# Nanobody variants against a Nocardia YbaB/EbfC protein

The target was a YbaB/EbfC DNA-binding family protein from Nocardia.

Target sequence: MTDRHPVTVFVLEQSRALIRAADEMLDRVDRIRARLPSPSGRVIPEVDGLGRLTDMYIAPGTIATSPSARDLADDIMAAIRDSTADAAKQHSAVLQSTTWPDIPDMPEVRRRRL

Starting nanobody, numbered sequentially along the chain: QVQLVESGGALVQPGGSLRLSCAASGFIFSNSLSRWYRQAPGKEREWVATITSTGGYTAYEDSVKGRFTISRDDARNTVYLQMNSLKPEDTAVYYCAKLELGDRRYELSTSWGQGTQVTVSS

Predicted complex (target, then binder):
Amino acid sequence: MTDRHPVTVFVLEQSRALIRAADEMLDRVDRIRARLPSPSGRVIPEVDGLGRLTDMYIAPGTIATSPSARDLADDIMAAIRDSTADAAKQHSAVLQSTTWPDIPDMPEVRRRRL
Amino acid sequence: QVQLVESGGALVQPGGSLRLSCAASGFIFSNSLSRWYRQAPGKEREWVATITSTGGYTAYEDSVKGRFTISRDDARNTVYLQMNSLKPEDTAVYYCAKLELGDRRYELSTSWGQGTQVTVSS
């Protein structure tokens, strides 16, 4: 089962290692959820690792008790901005903590820089 | 779980400045909304200032706008209230509060400090 050329085996193994690292990073990004409450505490959005708004909780009675539509809109926008910034921070942390496998020298023919 | 300790309250003259601190200890959630409240003698506790979890948004009660600044230092788990141009009507016990998300049911719980006395008199 291993009658392939040694350089071919080396390239395939390095490719598989890179794919595993990428898959693990993407899985970690896919798990990001930011849910920071609004200034009033009544609105909690959910923002994913790609910055998409995927859910929004608005506490019962919030619309009826808001002083104005503008105040409610400002409260919601502040929550979305804050949660989006947090999701971006989590995303950057995933990228910075990802360990990529080294590309070692190939036998006999490794002279290129990668 | 979170324990909050306010400090920095003092007796100052009108026009003076103080910086209050609210140190959090115990199991600390960085994803918390922080607020300052105050309670003058014989009055109900009133909201003073809010800072959001990342510090990207702040809000103030009208009578303190331009004079008070709320800020946070996440490395020290501390929230500050810088109070400038103090007036006798700012005399109160100042409390910090943290609002935290408890579970996925979107319930917030509030933790309170013990308070710090600020007195502004000539």
């Amino acid at each position: 089962m291993t009658d392939r050329h040694p350089v071919t085996v080396f390239v395939l193994e390095q490719s598989r290692a890179l794919i595993r690292a990428a898959d693990e990073m993407l899985d970690r990004v896919d798990r990001i959820r930011a849910r920071l409450p609004s200034p009033s505490g009544r609105v909690i959005p959910e923002v994913d690792g790609l910055g998409r708004l995927t859910d929004m909780y608005i506490a019962p009675g919030t619309i009826a008790t808001s002083p104005s539509a503008r105040d409610l809109a400002d409260d919601i926008m502040a929550a979305i901005r804050d949660s989006t910034a947090d999701a971006a921070k989590q995303h950057s942390a995933v990228l910075q903590s990802t360990t990529w496998p080294d590309i070692p020298d190939m036998p006999e023919v490794r002279r290129r820089r990668l | 779980q979170v324990q909050l300790v306010e400090s920095g309250g003092a007796l100052v003259q009108p026009g003076g400045s103080l910086r209050l601190s609210c140190a959090a200890s115990g199991f600390i959630f960085s994803n918390s909304l922080s607020r300052w409240y105050r309670q003058a003698p014989g009055k109900e506790r009133e909201w003073v200032a809010t800072i959001t979890s990342t510090g990207g948004y702040t809000a103030y009660e009208d009578s303190v706008k331009g004079r008070f600044t709320i800020s946070r230092d996440d490395a020290r788990n501390t929230v500050y209230l810088q109070m400038n141009s103090l007036k006798p009507e700012d005399t109160a016990v100042y409390y910090c509060a943290k609002l935290e998300l408890g579970d996925r049911r979107y319930e917030l719980s509030t933790s309170w400090g013990q308070g710090t006395q600020v007195t502004v008199s000539s």

All structures and effects described here were computed, and none was measured by experiment.

## CDR3 and the target's strands

The first variant was Phe29Ser+Tyr106Phe+Thr110Pro, with one swap in CDR1 and two in CDR3. The starting nanobody could not be placed reliably on the target, so the old residues had no assignable contacts. According to the structural model, the swaps increased binding, and this variant became the parent sequence, the base for further swaps. Phe106 lay against target strand residues Ile44 and Tyr57, while Ser29 and Pro110 made no consistent contact. An aromatic ring plausibly suited that hydrophobic patch, but no single swap could take the credit.

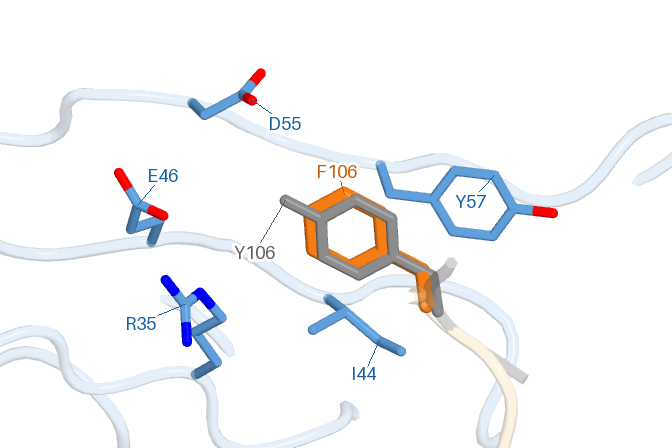
Tyr106Phe is shown near target Ile44 and Tyr57, with the old side chain gray, the new one orange and target residues blue. Dashes in these pictures mark polar contacts in a single prediction; some don't hold up in repeat predictions, and the text doesn't count them.

Thr50Met+Leu101Ile changed a CDR2 residue resting on target Pro39 and a CDR3 residue resting on target Arg35 and Ile44. Scoring placed its predicted binding far below that of the parent sequence, and no dependable pose remained. The longer methionine may have crowded the proline, or isoleucine's branch near the backbone may have fitted poorly.

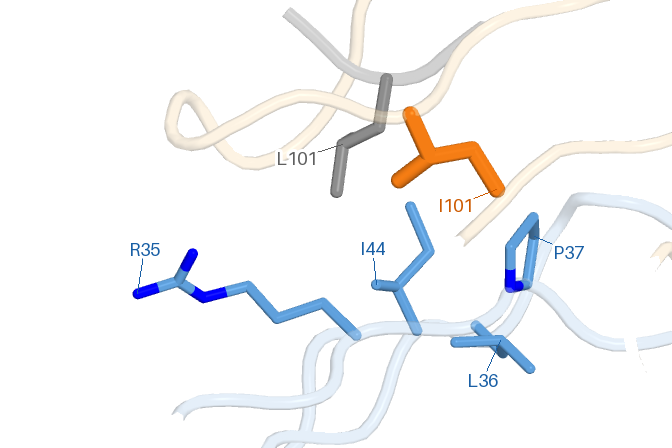
Leu101Ile is laid onto the parent sequence's pose beside target Arg35, Leu36, Pro37 and Ile44.

## CDR1 and CDR2 near target Leu36

Ser53Leu enlarged a CDR2 residue that only grazed target Leu36. This variant was expected to bind far less tightly than the parent sequence, and its position on the target became uncertain. Pairing two leucines can look attractive, but a light contact need not mean there is room for a larger side chain.

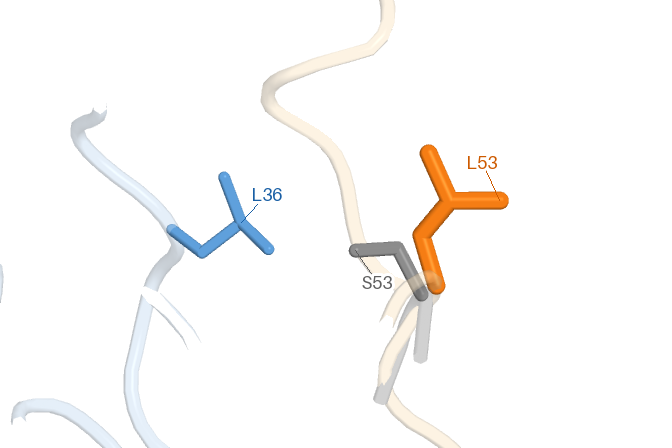
Ser53Leu is shown beside target Leu36.

Ser53Ile put a differently shaped hydrophobic residue at the same glancing contact. In the model, it sharply decreased binding, again leaving no reliable pose. Together, the two results suggested that position 53 needed serine's small size, its polarity or both.

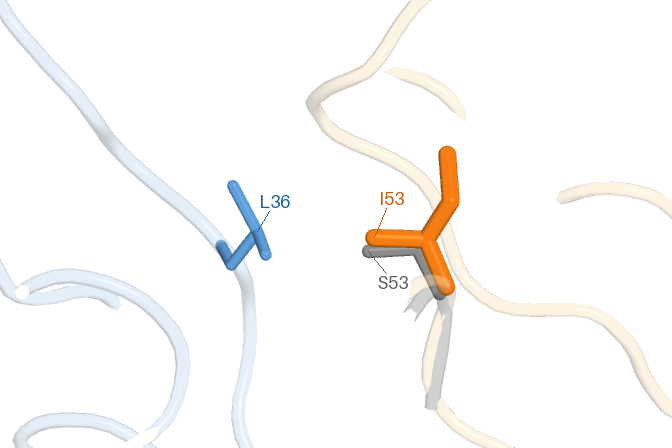
Ser53Ile is shown beside target Leu36.

Ser30Lys+Arg35Thr+Leu101Tyr spanned CDR1 and CDR3. Binder Ser30 had brushed target Leu36 and Asp86, binder Arg35 had hydrogen-bonded to the backbone of target Ser40, and Leu101 had leaned on target Arg35 and Ile44. The computed ranking put the variant far below the parent sequence, with no trustworthy complex. Threonine was probably too short to keep arginine's bond, although added bulk at either other site could also have mattered.

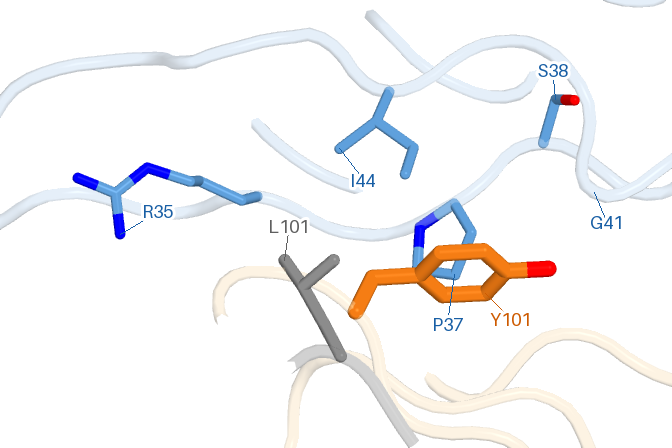
Leu101Tyr is overlaid on the parent sequence's pose near target Arg35, Pro37 and Ile44.

Thr54Ile replaced a CDR2 threonine that both touched and hydrogen-bonded to Asp82 on the target's helix. The variant was predicted to bind more tightly, and it became the parent sequence. Ile54 lost the side-chain bond but packed against target Leu36 as well as Asp82, and the backbone of binder Gly55 gained a hydrogen bond to that aspartate. The likely benefit was extra hydrophobic contact while the carboxylate kept a polar partner.

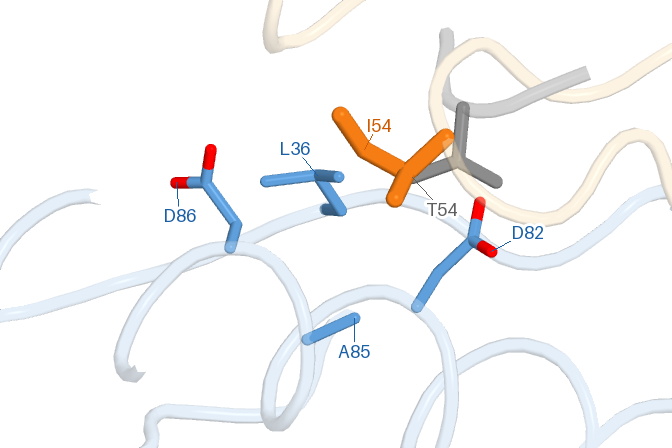
Thr54Ile is shown with target Leu36, Asp82, Ala85 and Asp86.

## Around the target's Pro37–Pro39 loop

In Asn31Ser+Leu33His+Gly102Phe, the old Asn31 had skimmed target Arg35, Leu36 and Pro37, and Leu33, also in CDR1, had covered target Pro37, Ser38 and Pro39. Gly102 in CDR3 had no regular partner. Modelled binding decreased greatly, and the nanobody lost its defined pose. Polar histidine may have matched the proline rings poorly, but its effect could not be separated from the others.

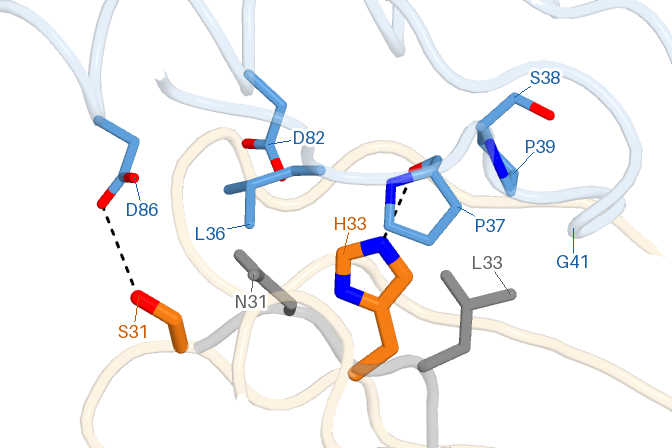
Leu33His and Asn31Ser are shown near target Leu36, Pro37, Ser38 and Pro39.

Thr50Val exchanged a hydroxyl for a methyl group at the CDR2 contact with target Pro39. Scoring put it below the parent sequence in predicted binding. Valine still met the proline, so the contacts did not explain the loss. Since the two side chains are similar in shape, the hydroxyl itself may have been useful.

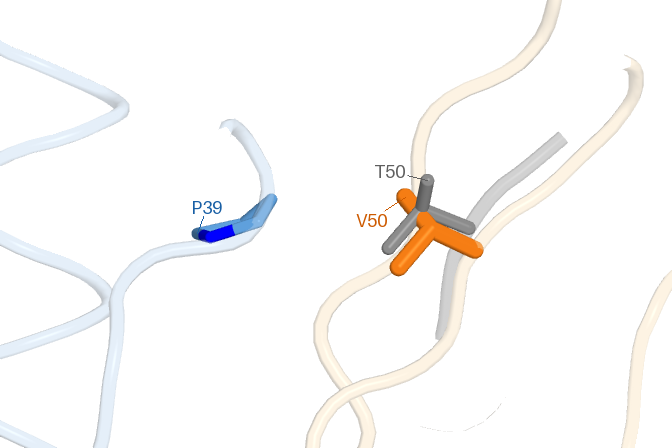
Thr50Val is shown beside target Pro39.

Tyr57Ile+Arg104Ser+Ser109Glu removed a CDR2 tyrosine lying along target helix residues Ala78, Arg81 and Asp82, and changed two CDR3 residues without stable contacts. The variant was expected to bind less tightly than the parent sequence. Ile57 touched target Pro39 and Ala78 but no longer Arg81 or Asp82, while Ser104 and Glu109 stayed unengaged. Binder Arg105 gained contact with target Arg35, and Phe106 lost target Ile44. Reduced coverage of the helix was one plausible cause, and the more negative CDR3 was another.

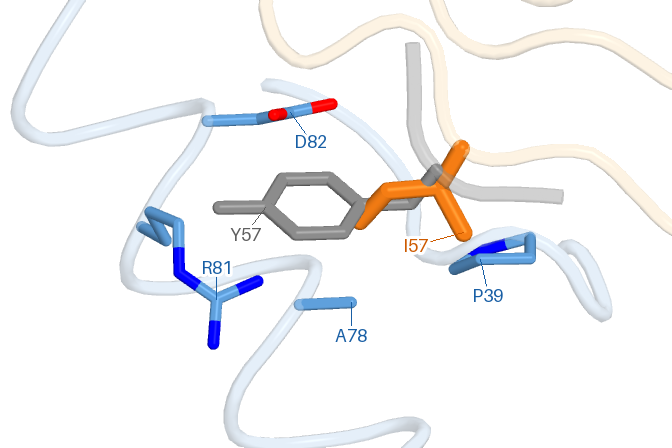
Binder Tyr57Ile is shown with target Pro39, Ala78, Arg81 and Asp82.

Leu33Asn put an amide of similar size where leucine had covered target Pro37, Ser38 and Pro39. According to the model, it decreased binding. Asn33 kept only Pro37, adding a hydrogen bond to its backbone. Elsewhere, Thr50 bonded to the backbone of target Pro39 and Ile54 reached target Ala85 and Asp86, but Leu101 lost target Ile44 and Leu108 lost target Gly41. The new contacts apparently did not repay the lost nonpolar packing.

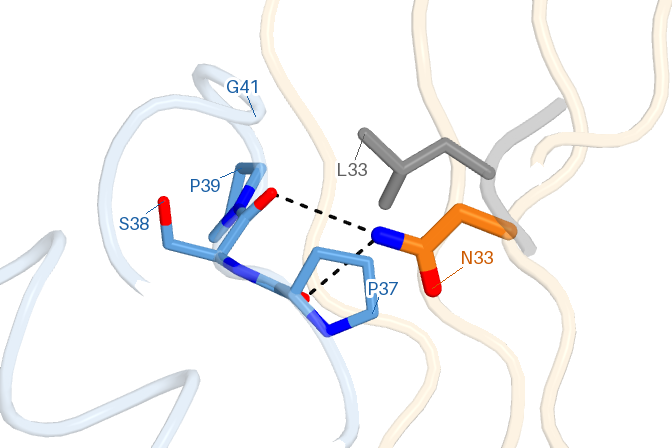
Leu33Asn is shown with target Pro37, Ser38, Pro39 and Gly41.

Leu108Ile moved the branch point of a CDR3 side chain that sat against target Pro37 and Gly41. Its computed binding fell below that of the parent sequence. Ile108 kept Pro37 and traded Gly41 for target Ile44. Binder Asn31 and Arg105 gained packing against target Leu36 and Arg35, respectively, and Thr50 bonded to the backbone of target Pro39. These gains left the decline unexplained, though leucine may have fitted the loop more comfortably.

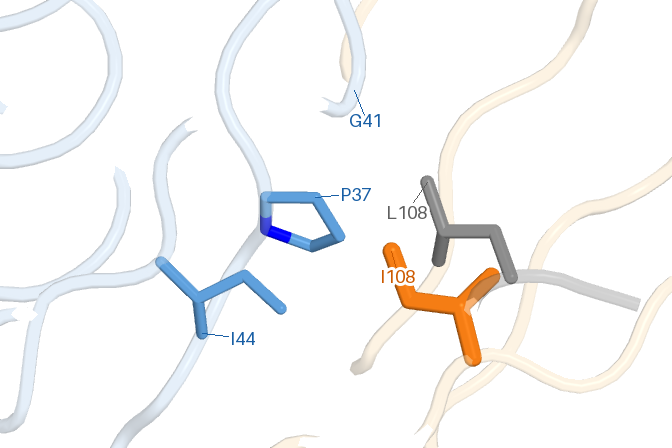
Leu108Ile is shown with target Pro37, Gly41 and Ile44.

## The backbones of CDR2 and CDR3

Gly56Ser+Gly102Pro+Pro110Thr changed a CDR2 glycine in faint contact with target Asp82, along with two CDR3 residues lacking steady partners. The variant was predicted to bind much less tightly than the parent sequence, and it could not be positioned with confidence. Glycine permits unusual backbone angles and proline restricts them, so altered loop shape was a reasonable suspect, though no swap was isolated.

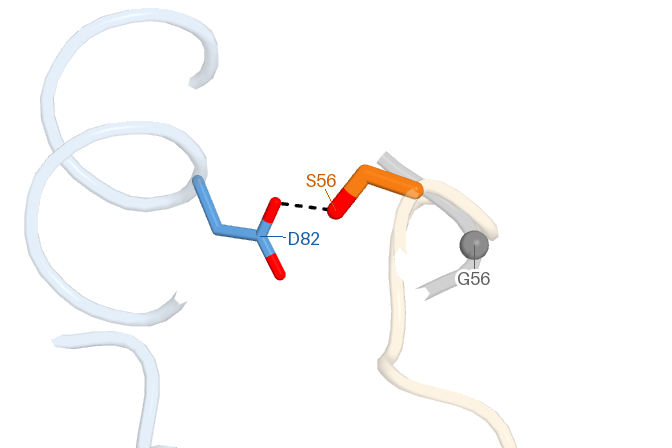
Gly56Ser is shown beside target Asp82.

Gly102Pro+Ser109Lys changed two CDR3 residues that had no consistent target contact. Modelled binding increased, and both swaps entered the parent sequence. Pro102 lightly touched target Arg35, Lys109 found no regular partner, and the backbone of binder Arg105 gained a hydrogen bond to target Arg35. Proline may have steadied the loop in a useful shape, although lysine could have contributed. The result also pointed to Gly56Ser, Pro110Thr or the particular combination as the previous variant's problem.

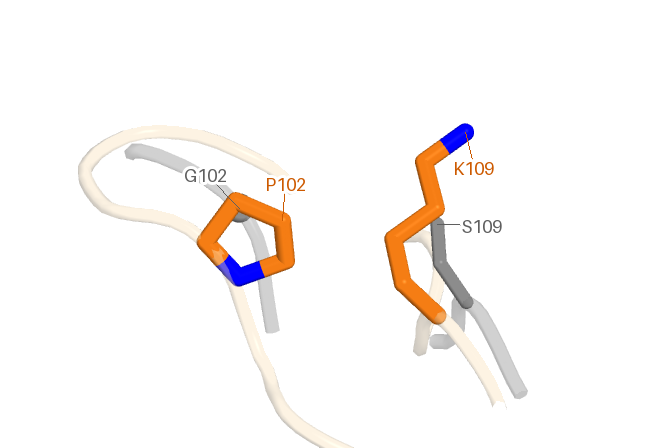
Gly102Pro and Ser109Lys are shown, with no target residue close enough to be drawn.

## The helix aspartates and the strand patch

Ser30Arg+Leu33Ser replaced a serine that by now hydrogen-bonded to target Asp86 and the leucine spanning target Pro37 to Pro39. Scoring placed its predicted binding far below that of the parent sequence, and no credible pose emerged. Arginine can pair with aspartate but may have been too long here. Serine at position 33 probably gave up packing, consistent with the asparagine result.

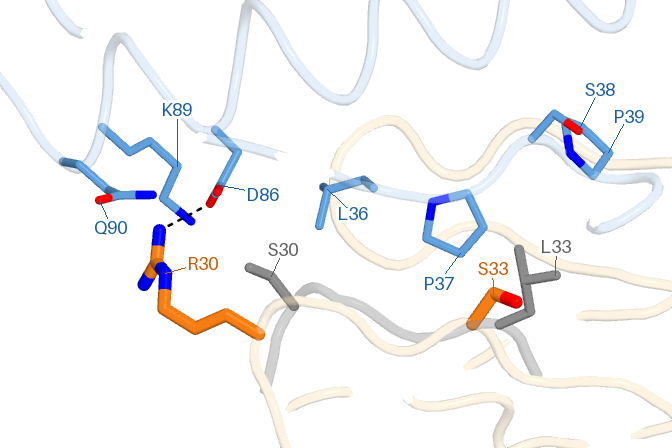
Ser30Arg and Leu33Ser are shown near target Pro37, Ser38, Pro39 and Asp86.

Ile54Thr restored the original residue where isoleucine packed against target Leu36 and Asp82 and bonded to the latter through its backbone. The variant was expected to bind far less tightly than the parent sequence. Thr54 touched and hydrogen-bonded to Asp82 but lost Leu36, and the bonds from Ser30 to target Asp86 and from Gly55 to target Asp82 disappeared. Isoleucine therefore seemed to help position the neighboring polar contacts as well as supplying its own packing.

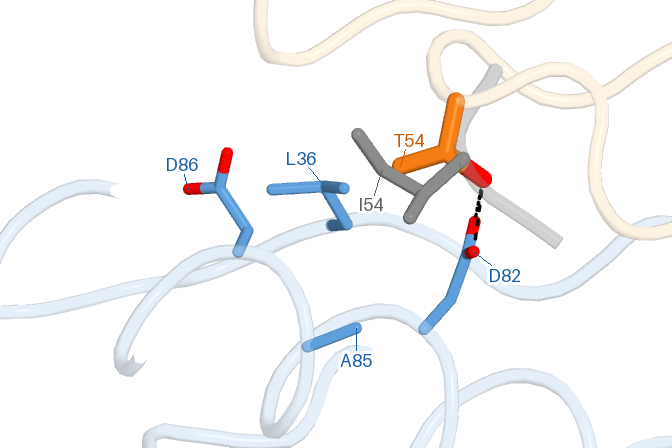
Ile54Thr is shown with target Leu36, Asp82, Ala85 and Asp86.

Phe106Tyr+Lys109Tyr added a hydroxyl to the ring resting on target Ile44 and Tyr57 and replaced an unengaged lysine. According to the model, binding was essentially unaffected, and the parent sequence was retained. Tyr106 kept both contacts, and Tyr109 made no stable one. The patch apparently accepted either ring, which cautioned against crediting the first variant's gain to Tyr106Phe.

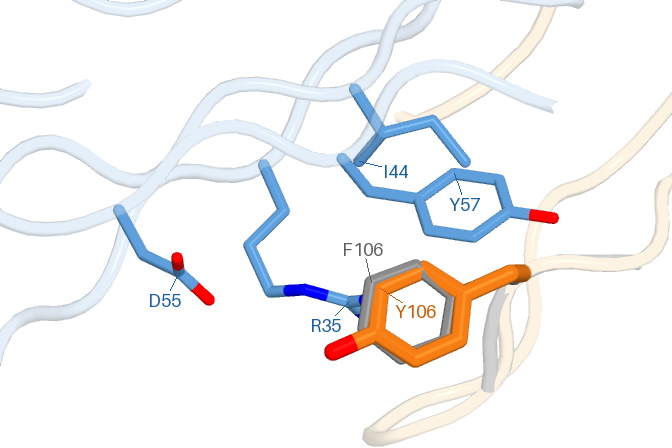
Phe106Tyr is shown with target Arg35, Ile44, Asp55 and Tyr57.

## The whole interface

The best design carried Phe29Ser+Thr54Ile+Gly102Pro+Tyr106Phe+Ser109Lys+Thr110Pro. Its predicted binding was far better than that of the starting nanobody, although its interface was modelled with only moderate confidence.

Best sequence: QVQLVESGGALVQPGGSLRLSCAASGFISSNSLSRWYRQAPGKEREWVATITSIGGYTAYEDSVKGRFTISRDDARNTVYLQMNSLKPEDTAVYYCAKLELPDRRFELKPSWGQGTQVTVSS

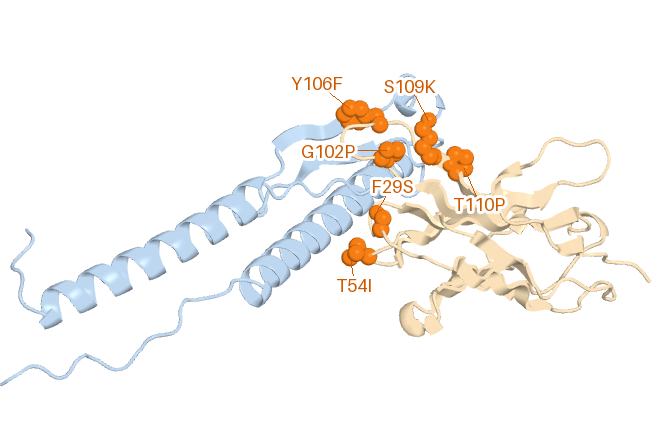
The final complex is shown with the target pale blue, the binder pale orange and side chains that differ from the start as orange spheres.

Along the target's loop and strands, the predictions favored closely fitted nonpolar side chains: leucines at binder positions 33, 101 and 108, and phenylalanine or tyrosine at 106. They preferred threonine to valine at 50, and the best design kept binder Arg35 bonded to the backbone of target Pro39 and Ser40. Pro102 was favored together with Lys109. The case for Leu101 and binder Arg35 rested only on contacts and combined swaps.

At the helix, the predictions favored Ile54 bridging target Leu36 and Asp82. Around it, binder Thr52 and the backbone at 54 and 55 bonded to Asp82, small Ser30 bonded to target Asp86, and the ring of binder Tyr57 covered the helix surface.

The predictions disfavored bulky hydrophobic residues at 53, polar replacements at 33, threonine at 54 and isoleucine at 108. Long basic residues at 30 also looked unpromising, though they were only tried alongside other swaps.